Target, a RusA family crossover junction endodeoxyribonuclease from Eubacteriales: MEAKFTIPGRAIPKARPRVTRAGYAYTPRTTQQFEQLVRIAYKNQCGNFEFPKGAPLLMNIEFCFEPPKSWPKQKREKAIQRKKYPTARPDLDNLWKAVADALNGIAYNDDSQIVAVTCRKVYGEKYRSNVQIATLNY

Starting antibody Fv: VH: QVQLQQSGAELARPGASVKLSCKASGYTFTLYAMSWVKQRTGQGLEWIGENYIFKGHTYHNEKFRGKATLTADKSSSTAYVQLSSLTSEDSAVYFCARGGVKGPLDYWGQGTLVTVSA VL: DVLMTQTPLSLPVSLGDQASISCRSSQSLEDSDGDTYLEWYLQKPGQSPKLLIYKVSNRASGVPDRFSGSGSGTDFTLKISRVEAEDLGVYYCFQSNADTLTFGGGTKLEIK

Predicted complex (target, then binder):
């Protein structure tokens, strides 16, 4: 069993809840916006498909970033051709966690079902994230 | 066809609380945020806050923190705002409005009049 | 908070005239994604607001092409090329770029 979809826009890492001066915990709004974008992208491209509860899953993600607009044109073109890689934040582990957590109760019952993750950050012409989820038996 | 149907007018005393409802239909309720907007008679629009329904995270205009509590019931596709410690300044029409990930409030309810009088 | 300043506060027109409404924000409404999150709403008497324009210049579904939006950065304009009676009401600009969403003070379009 397999699902593939593309999340448009800039990937936002899973943030820890923050605490206000008054002591209230909250999740940054940009985190909620990205997770909602993930859910919409999955629903639009995969419909109501859900992996069986308890099934062991593989997740493969490619996070595409636009090169900084401040870079010279030649440097940006080399980055798009995969001759340069994004080495600044955000960190990969926080990025895939945002995608995996967003899909709880939509693509699968719980992201604890994910037993293997392969992900990478790359440069490309447009911000997007390419996602594949599959059962290990197939 | 997206529709947002709000509850009927409320008459309340100072110090009381009221809970207003907004029933959504025509779309997947959990995939959109629900905002609440206040309009006092003859005045402009004020954004109160929003609820990101799926996990229930809420965000407020700081002016309304402690005044407005945003909740939802996913099974009935209904969003709520509870207004506490009412004063005459809370007398207004309250709208619910659907928001996407980022961008406009694209569909609005008909509004609920709240009147606070001694 | 982002301050949204509309001018004029009241705009009396004759039917068939062109109308122009200005909105100025206290900071840029351009996001790092390259989009500018500025919207226009019309609230007709006794009704809820309706979306007219999103992301500066895109007409919402069902909005006549006599409505147009323009601008960038902090300065934005809504134009109505030929005002009709059904266009009466209060126009609001709105920004959704910042953490607190804010409306302009409104511009009342009324017939002379």
């Amino acid at each position: 069993m397999e699902a593939k979809f593309t999340i448009p826009g800039r990937a936002i890492p899973k943030a820890r809840p923050r605490v206000t001066r008054a002591g209230y915990a909250y999740t940054p709004r940009t985190t909620q916006q990205f997770e909602q974008l993930v859910r919409i992208a999955y629903k639009n491209q995969c419909g109501n498909f859900e992996f069986p509860k308890g099934a062991p899953l593989l997740m493969n993600i490619e996070f595409c970033f636009e090169p900084p607009k401040s870079w010279p044109k030649q440097k940006r073109e080399k980055a798009i051709q995969r001759k340069k890689y994004p080495t600044a934040r955000p960190d990969l582990d926080n990025l895939w966690k945002a995608v995996a957590d967003a899909l709880n109760g939509i693509a699968y019952n719980d992201d604890s079902q994910i037993v293997a993750v392969t992900c990478r950050k790359v440069y490309g012409e447009k911000y997007r994230s390419n996602v594949q989820i599959a059962t290990l038996n197939y | 066809q997206v529709q947002l149907q709000q509850s009927g007018a409320e008459l309340a005393r100072p110090g009381a609380s009221v809970k207003l409802s907004c029933k959504a239909s025509g779309y997947t309720f959990t995939l959109y945020a629900m905002s609440w907007v206040k309009q006092r008679t003859g005045q402009g629009l004020e954004w109160i806050g929003e609820n990101y329904i799926f996990k229930g995270h809420t965000y407020h205009n700081e002016k309304f923190r402690g005044k407005a509590t945003l909740t939802a019931d996913k099974s009935s596709s209904t969003a709520y705002v509870q207004l506490s410690s009412l004063t005459s300044e809370d007398s207004a029409v309250y709208f619910c409005a659907r928001g996407g990930v980022k961008g406009p409030l694209d569909y609005w309810g008909q509004g609920t009049l709240v009147t606070v009088s001694a | 908070d982002v301050l949204m300043t509309q001018t004029p506060l009241s705009l009396p027109v004759s039917l068939g005239d062109q109308a122009s409404i200005s909105c100025r924000s206290s900071q840029s409404l351009e996001d790092s994604d390259g989009d500018t999150y500025l919207e226009w709403y019309l609230q007709k008497p006794g009704q809820s607001p309706k979306l007219l324009i999103y992301k500066v210049s895109n007409r919402a579904s069902g909005v006549p092409d006599r409505f147009s939006g323009s601008g960038s950065g902090t300065d934005f304009t809504l134009k109505i090329s030929r005002v009709e009676a059904e266009d009466l009401g209060v126009y609001y600009c709105f920004q959704s770029n910042a953490d607190t969403l804010t409306f302009g003070g409104g511009t009342k379009l009324e017939i002379k």

Residues are numbered sequentially along each chain, with H: and L: marking the binder's heavy and light chains; target residues have no prefix. The starting Fv lies along a helical stretch from R29 to K43, which mixes charged side chains and glutamines with the hydrophobic L37 and I40, and it also reaches neighbouring loops. All structures and binding outcomes here are computational predictions, not measurements. Each step edits the template, meaning the best design so far, and is compared with it.

## Step 1: H:Y59T + H:V101T

H:Y59T + H:V101T is predicted to be very harmful. In the template, H:Y59 of CDR-H2 hydrogen-bonds to the T27 backbone and lies against T27, P28, R29 and Q32, while H:V101 of CDR-H3 touches Q33, Q36 and L37. The variant cannot be placed reliably. Threonine probably lacks the tyrosine's reach, but the edits are not separated.

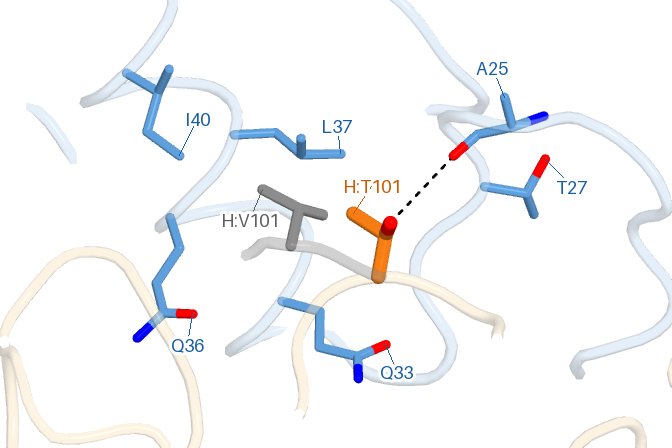
H:V101T near Q33, Q36 and L37, with the old side chain gray, the new one orange and target residues blue. These views use one predicted model apiece and draw its polar contacts as dashes; the description keeps to bonds found in a majority of the models.

## Step 2: H:E50W + H:V101Q

The predicted effect of H:E50W + H:V101Q is strongly negative. Tryptophan removes the CDR-H2 charge that pairs with R29, and glutamine puts a longer, polar group beside L37. Either could explain why no dependable complex emerges.

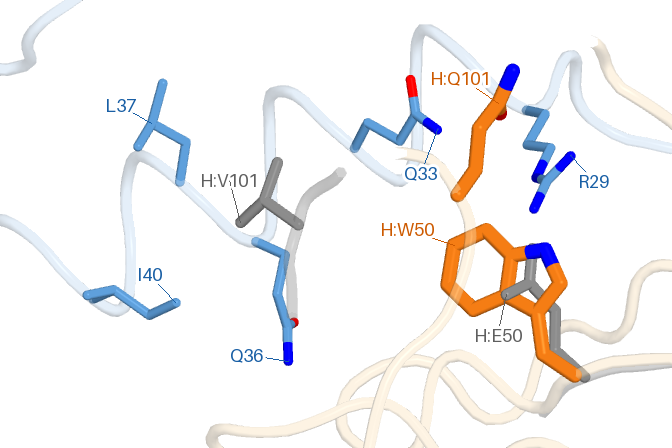
H:E50W and H:V101Q near R29, Q36 and L37, overlaid on the template's pose.

## Step 3: H:L31A + H:V101L

H:L31A + H:V101L is predicted to do great harm, leaving the binding mode uncertain. H:L31 of CDR-H1 rests on R39 and K43, whose long hydrocarbon stems suit a leucine. Alanine may give up that packing, or the larger H:L101 may crowd the helix.

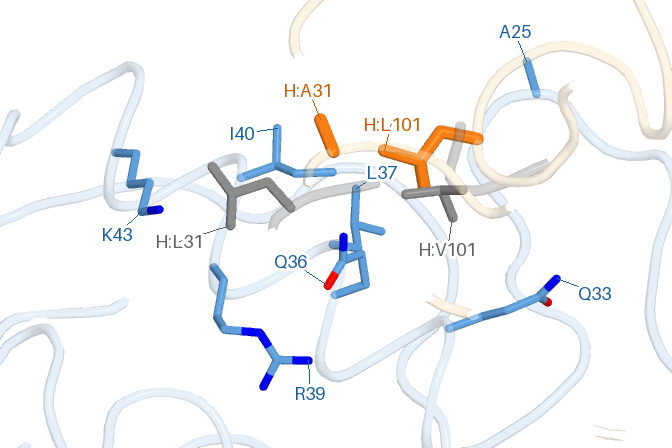
H:L31A and H:V101L near Q36, L37, R39 and K43.

## Step 4: H:K55N

H:K55N alone has a large negative predicted effect. H:K55 of CDR-H2 forms salt bridges with E35 and D101, although it also sits near the positive K14 and R39. With the short, neutral asparagine, no convincing pose is found, suggesting that the attraction outweighs the repulsion.

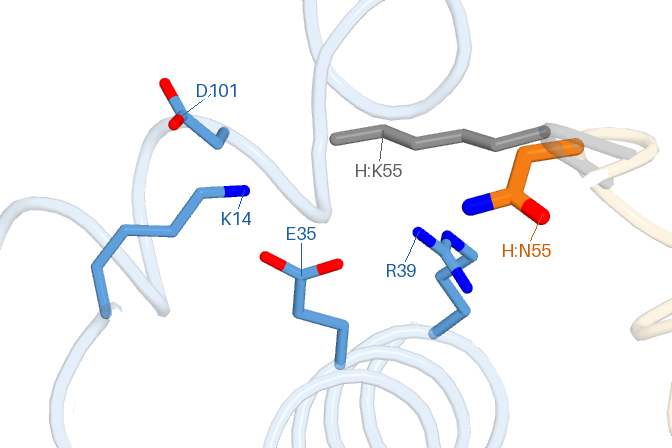
H:K55N among K14, E35, R39 and D101.

## Step 5: H:K55V

H:K55V is also predicted to be severely harmful. Valine cannot pair with E35 or D101, and the Fv again has no settled position. Polar and hydrophobic replacements fare alike, which points to a need for lysine's charge, length or both.

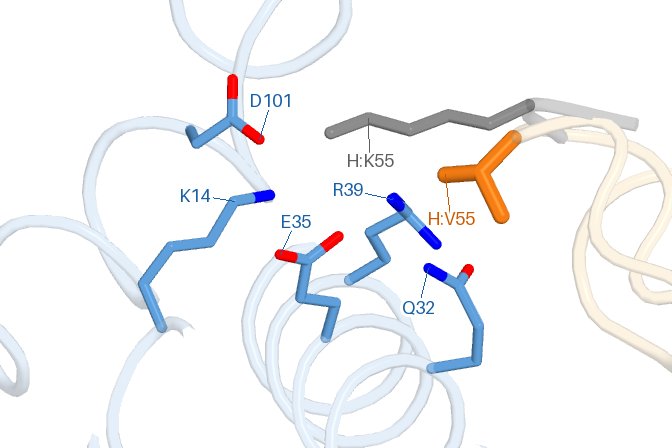
H:K55V near E35 and D101, overlaid on the template's pose.

## Step 6: H:F54S

For H:F54S, the predicted effect is sharply negative. The CDR-H2 phenylalanine covers R39 and I106, and the serine variant lacks a trustworthy pose. A small polar group probably cannot replace a ring against the arginine stem and the isoleucine.

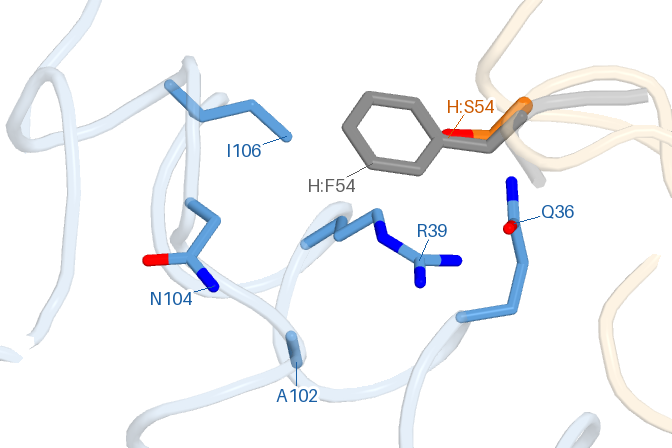
H:F54S beside R39 and I106.

## Step 7: H:Y52F + L:D33Y

H:Y52F + L:D33Y is predicted to be helpful and becomes the template. In CDR-H2, H:F52 keeps the tyrosine's packing on Q32 and Q33 without the hydroxyl. In CDR-L1, where the aspartate had no consistent contact, L:Y33 lies against R10, I12 and P13 and makes a backbone hydrogen bond to R10. A ring suits this partly hydrophobic loop and plausibly explains the gain, though neither edit is tested alone.

The heavy chain's contacts also shift. Backbone hydrogen bonds to Q36 pass from H:T30 and H:L31 to H:A33 and H:G99, H:Y32 meets I40, and H:V101 leaves Q33.

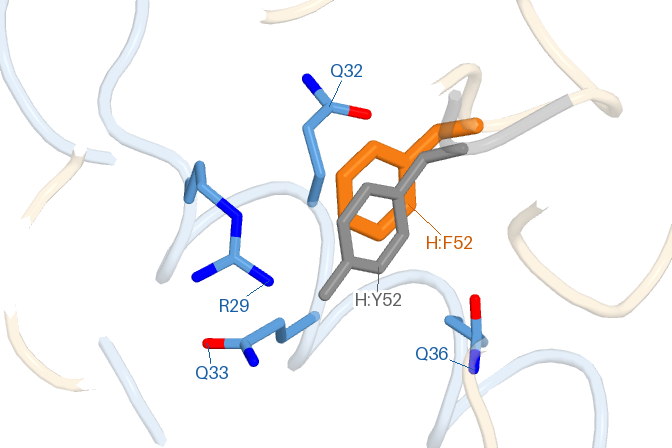
H:Y52F near R29, Q32, Q33 and Q36.

## Step 8: H:T28S + H:K55Y

H:T28S + H:K55Y is predicted to be highly harmful, with no reliable docking. H:T28 of CDR-H1 only grazes K43, whereas tyrosine at H:55 forfeits the salt bridges to E35 and D101. Given steps 4 and 5, losing the lysine is the likelier cause.

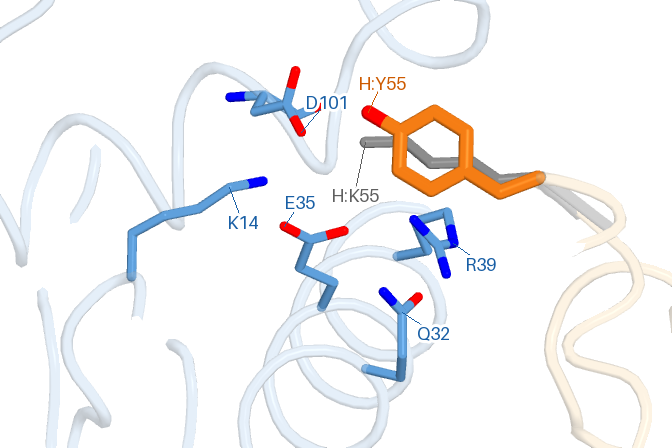
H:K55Y near K14, E35, R39 and D101, overlaid on the template's pose.

## Step 9: H:L31Q + L:D99M

A large negative effect is predicted for H:L31Q + L:D99M. Glutamine makes the contact with R39 and K43 more polar. In CDR-L3, methionine cannot reproduce the salt bridge from L:D99 to R18 and is ill suited to its hydrogen bond with Y26. The complex becomes ill defined, and either edit may be responsible.

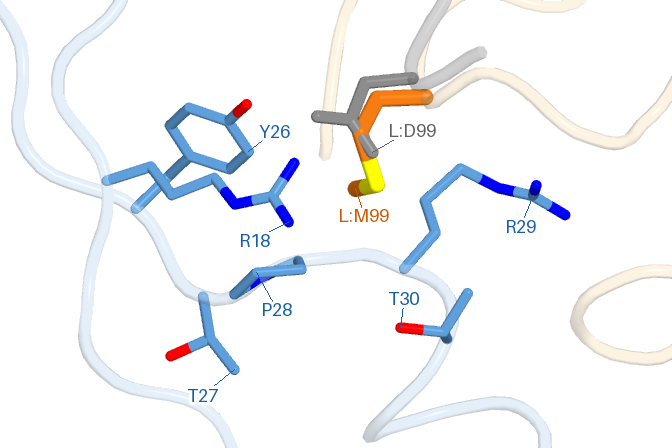
L:D99M near R18 and Y26, overlaid on the template's pose.

## Step 10: H:V101T + L:N97L

The predicted effect of H:V101T + L:N97L is positive, and both edits are carried forward. H:V101 touches only L37 in the template; threonine, with a similar branched shape, touches L37 and I40. In CDR-L3, L:L97 brushes T30, where asparagine had no lasting contact. Credit cannot be divided. Threonine's acceptability here casts suspicion on H:Y59T in step 1, although the template has since changed.

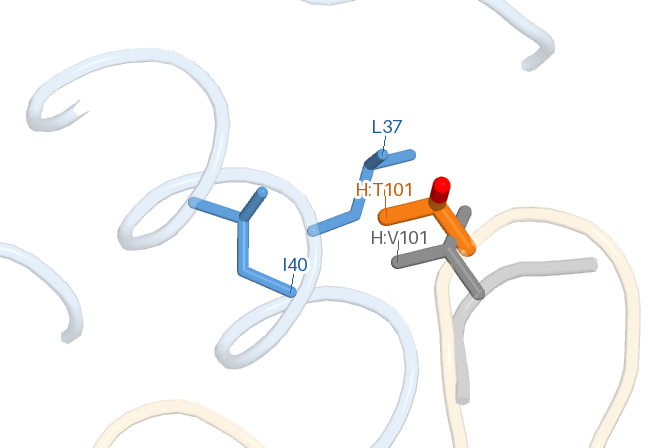
H:V101T beside L37 and I40.

## Step 11: H:Y59H + L:Y33W

H:Y59H + L:Y33W is predicted to be very harmful, and its placement is unresolved. Histidine may be too short to bond to the T27 backbone as H:Y59 does. Tryptophan may fit poorly where L:Y33 now nestles against R10, I12, P13 and P90. Keeping both positions aromatic is not enough.

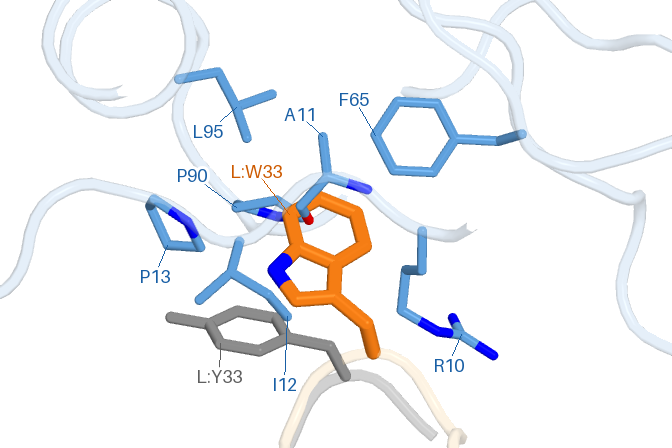
L:Y33W near R10, I12, P13 and P90, overlaid on the template's pose.

## Step 12: H:F52Q

The predicted effect of H:F52Q is strongly negative. H:F52 spans R29, Q32 and Q33, and glutamine yields no credible pose. Since both tyrosine and phenylalanine are accommodated, these polar target residues seem to want a flat ring to lie against more than another amide.

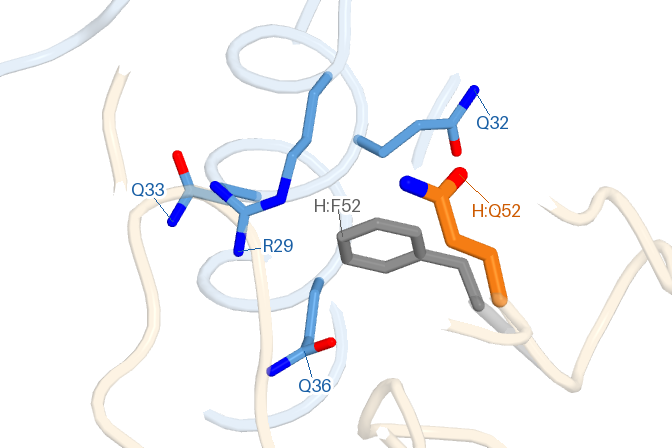
H:F52Q near R29, Q32 and Q33, overlaid on the template's pose.

## Step 13: H:G103S

H:G103S is predicted to be helpful and joins the template. Neither residue at this CDR-H3 position contacts the target consistently, but nearby H:G100 gains a backbone hydrogen bond to Q36. Serine is less flexible than glycine and may act indirectly by steadying the loop.

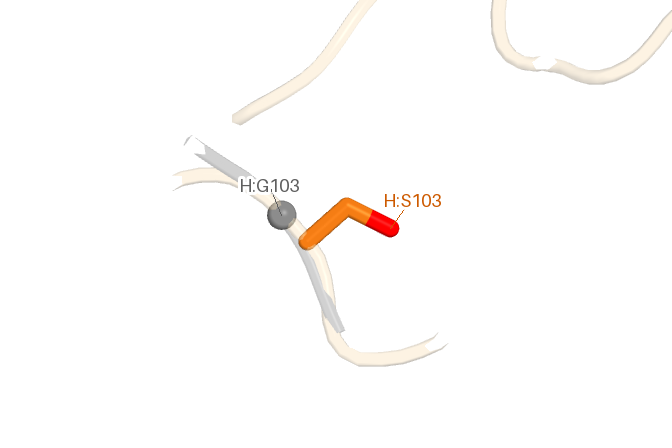
H:G103S, with no target residue close enough to be drawn.

## Step 14: H:A33S

H:A33S is predicted to be harmless but brings no clear gain, so the template stands. This CDR-H1 position bonds to Q36 through its backbone, which serine does as readily as alanine. H:F52 additionally touches Q36, without evident benefit.

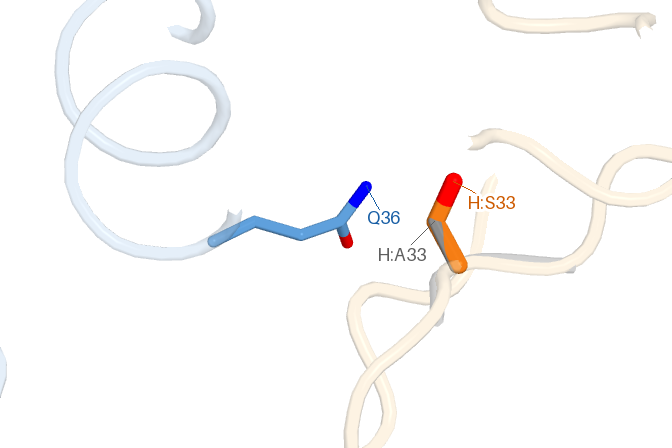
H:A33S beside Q36.

## Step 15: H:L31F

H:L31F is predicted to be harmful. The ring retains leucine's packing on R39 and K43 and extends to I106, so the contacts do not explain the decline. Touching more of the target does not guarantee a better design.

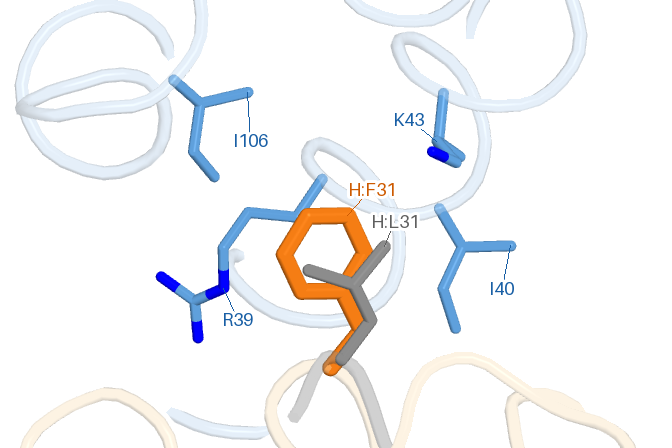
H:L31F near R39, I40, K43 and I106.

## Step 16: L:L101R

For L:L101R, the predicted effect is heavily negative. The CDR-L3 leucine lies against R29, and the arginine variant has no dependable binding mode. The added positive charge probably repels R29 and may compete for its partner, H:E50.

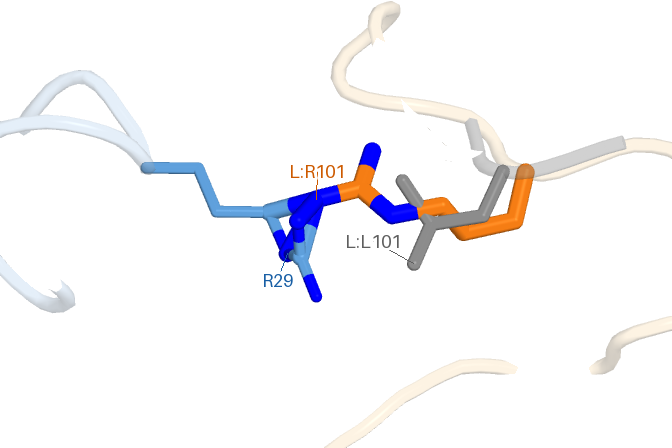
L:L101R beside R29.

## Step 17: L:A98H

L:A98H is predicted to be neutral and is not kept. By now L:A98 of CDR-L3 only skims R29, and histidine makes no persistent contact, so there is apparently little to lose or gain.

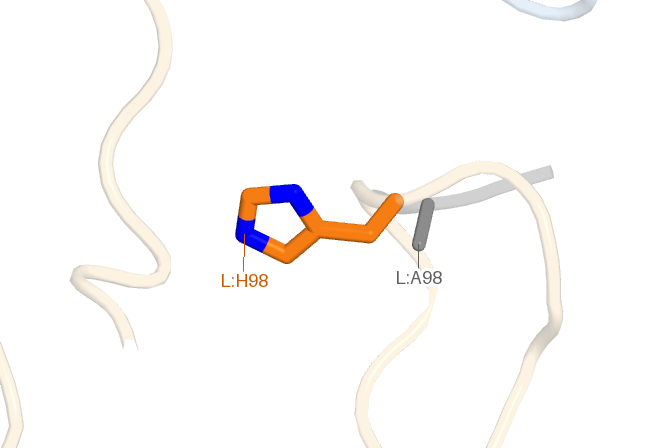
L:A98H, with no target residue close enough to be drawn.

## The resulting design

The best design is that of step 13, carrying H:Y52F + H:V101T + H:G103S + L:D33Y + L:N97L. It is predicted to be far better than the start, with a confidently modelled interface.

Its sequence: VH: QVQLQQSGAELARPGASVKLSCKASGYTFTLYAMSWVKQRTGQGLEWIGENFIFKGHTYHNEKFRGKATLTADKSSSTAYVQLSSLTSEDSAVYFCARGGTKSPLDYWGQGTLVTVSA VL: DVLMTQTPLSLPVSLGDQASISCRSSQSLEDSYGDTYLEWYLQKPGQSPKLLIYKVSNRASGVPDRFSGSGSGTDFTLKISRVEAEDLGVYYCFQSLADTLTFGGGTKLEIK

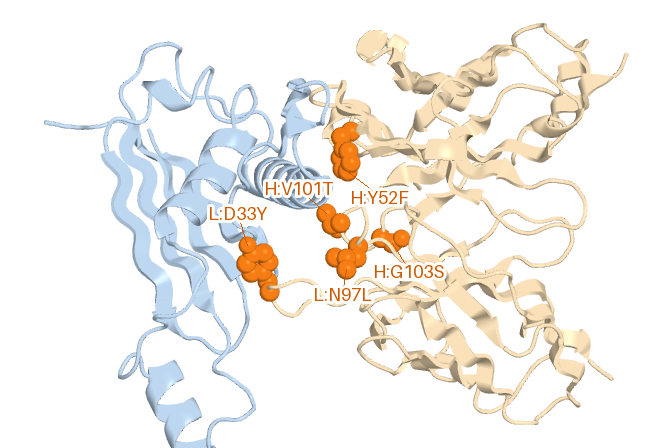
The whole final complex, with the target pale blue, the binder pale orange and side chains that differ from the start as orange spheres.

## What the target wants

The predictions favor a binder anchored on the helix through CDR-H2. The firmest evidence, from single edits, supports rings at H:52 (against R29, Q32 and Q33) and H:54 (against R39 and I106), and lysine at H:55 facing E35. Leucine is preferred to arginine at L:101, beside R29, and to phenylalanine at H:31, beside R39 and K43. Q36 engages the backbone at H:33, H:99 and H:100, and serine at H:103 seems to support this from a distance.

Evidence from paired edits is less direct. It favors glutamate at H:50 for R29, tyrosine at H:59 for the T27 backbone, a compact branched residue at H:101 for L37 and I40, and tyrosine at L:33 for R10, I12, P13 and P90. L:D35 also pairs with R10 in the best model, but is untested.

The changes to avoid, by these predictions, are replacing the CDR-H2 rings with smaller polar residues, removing the charge at H:55, placing a positive charge beside R29, and enlarging H:31 merely to add contact.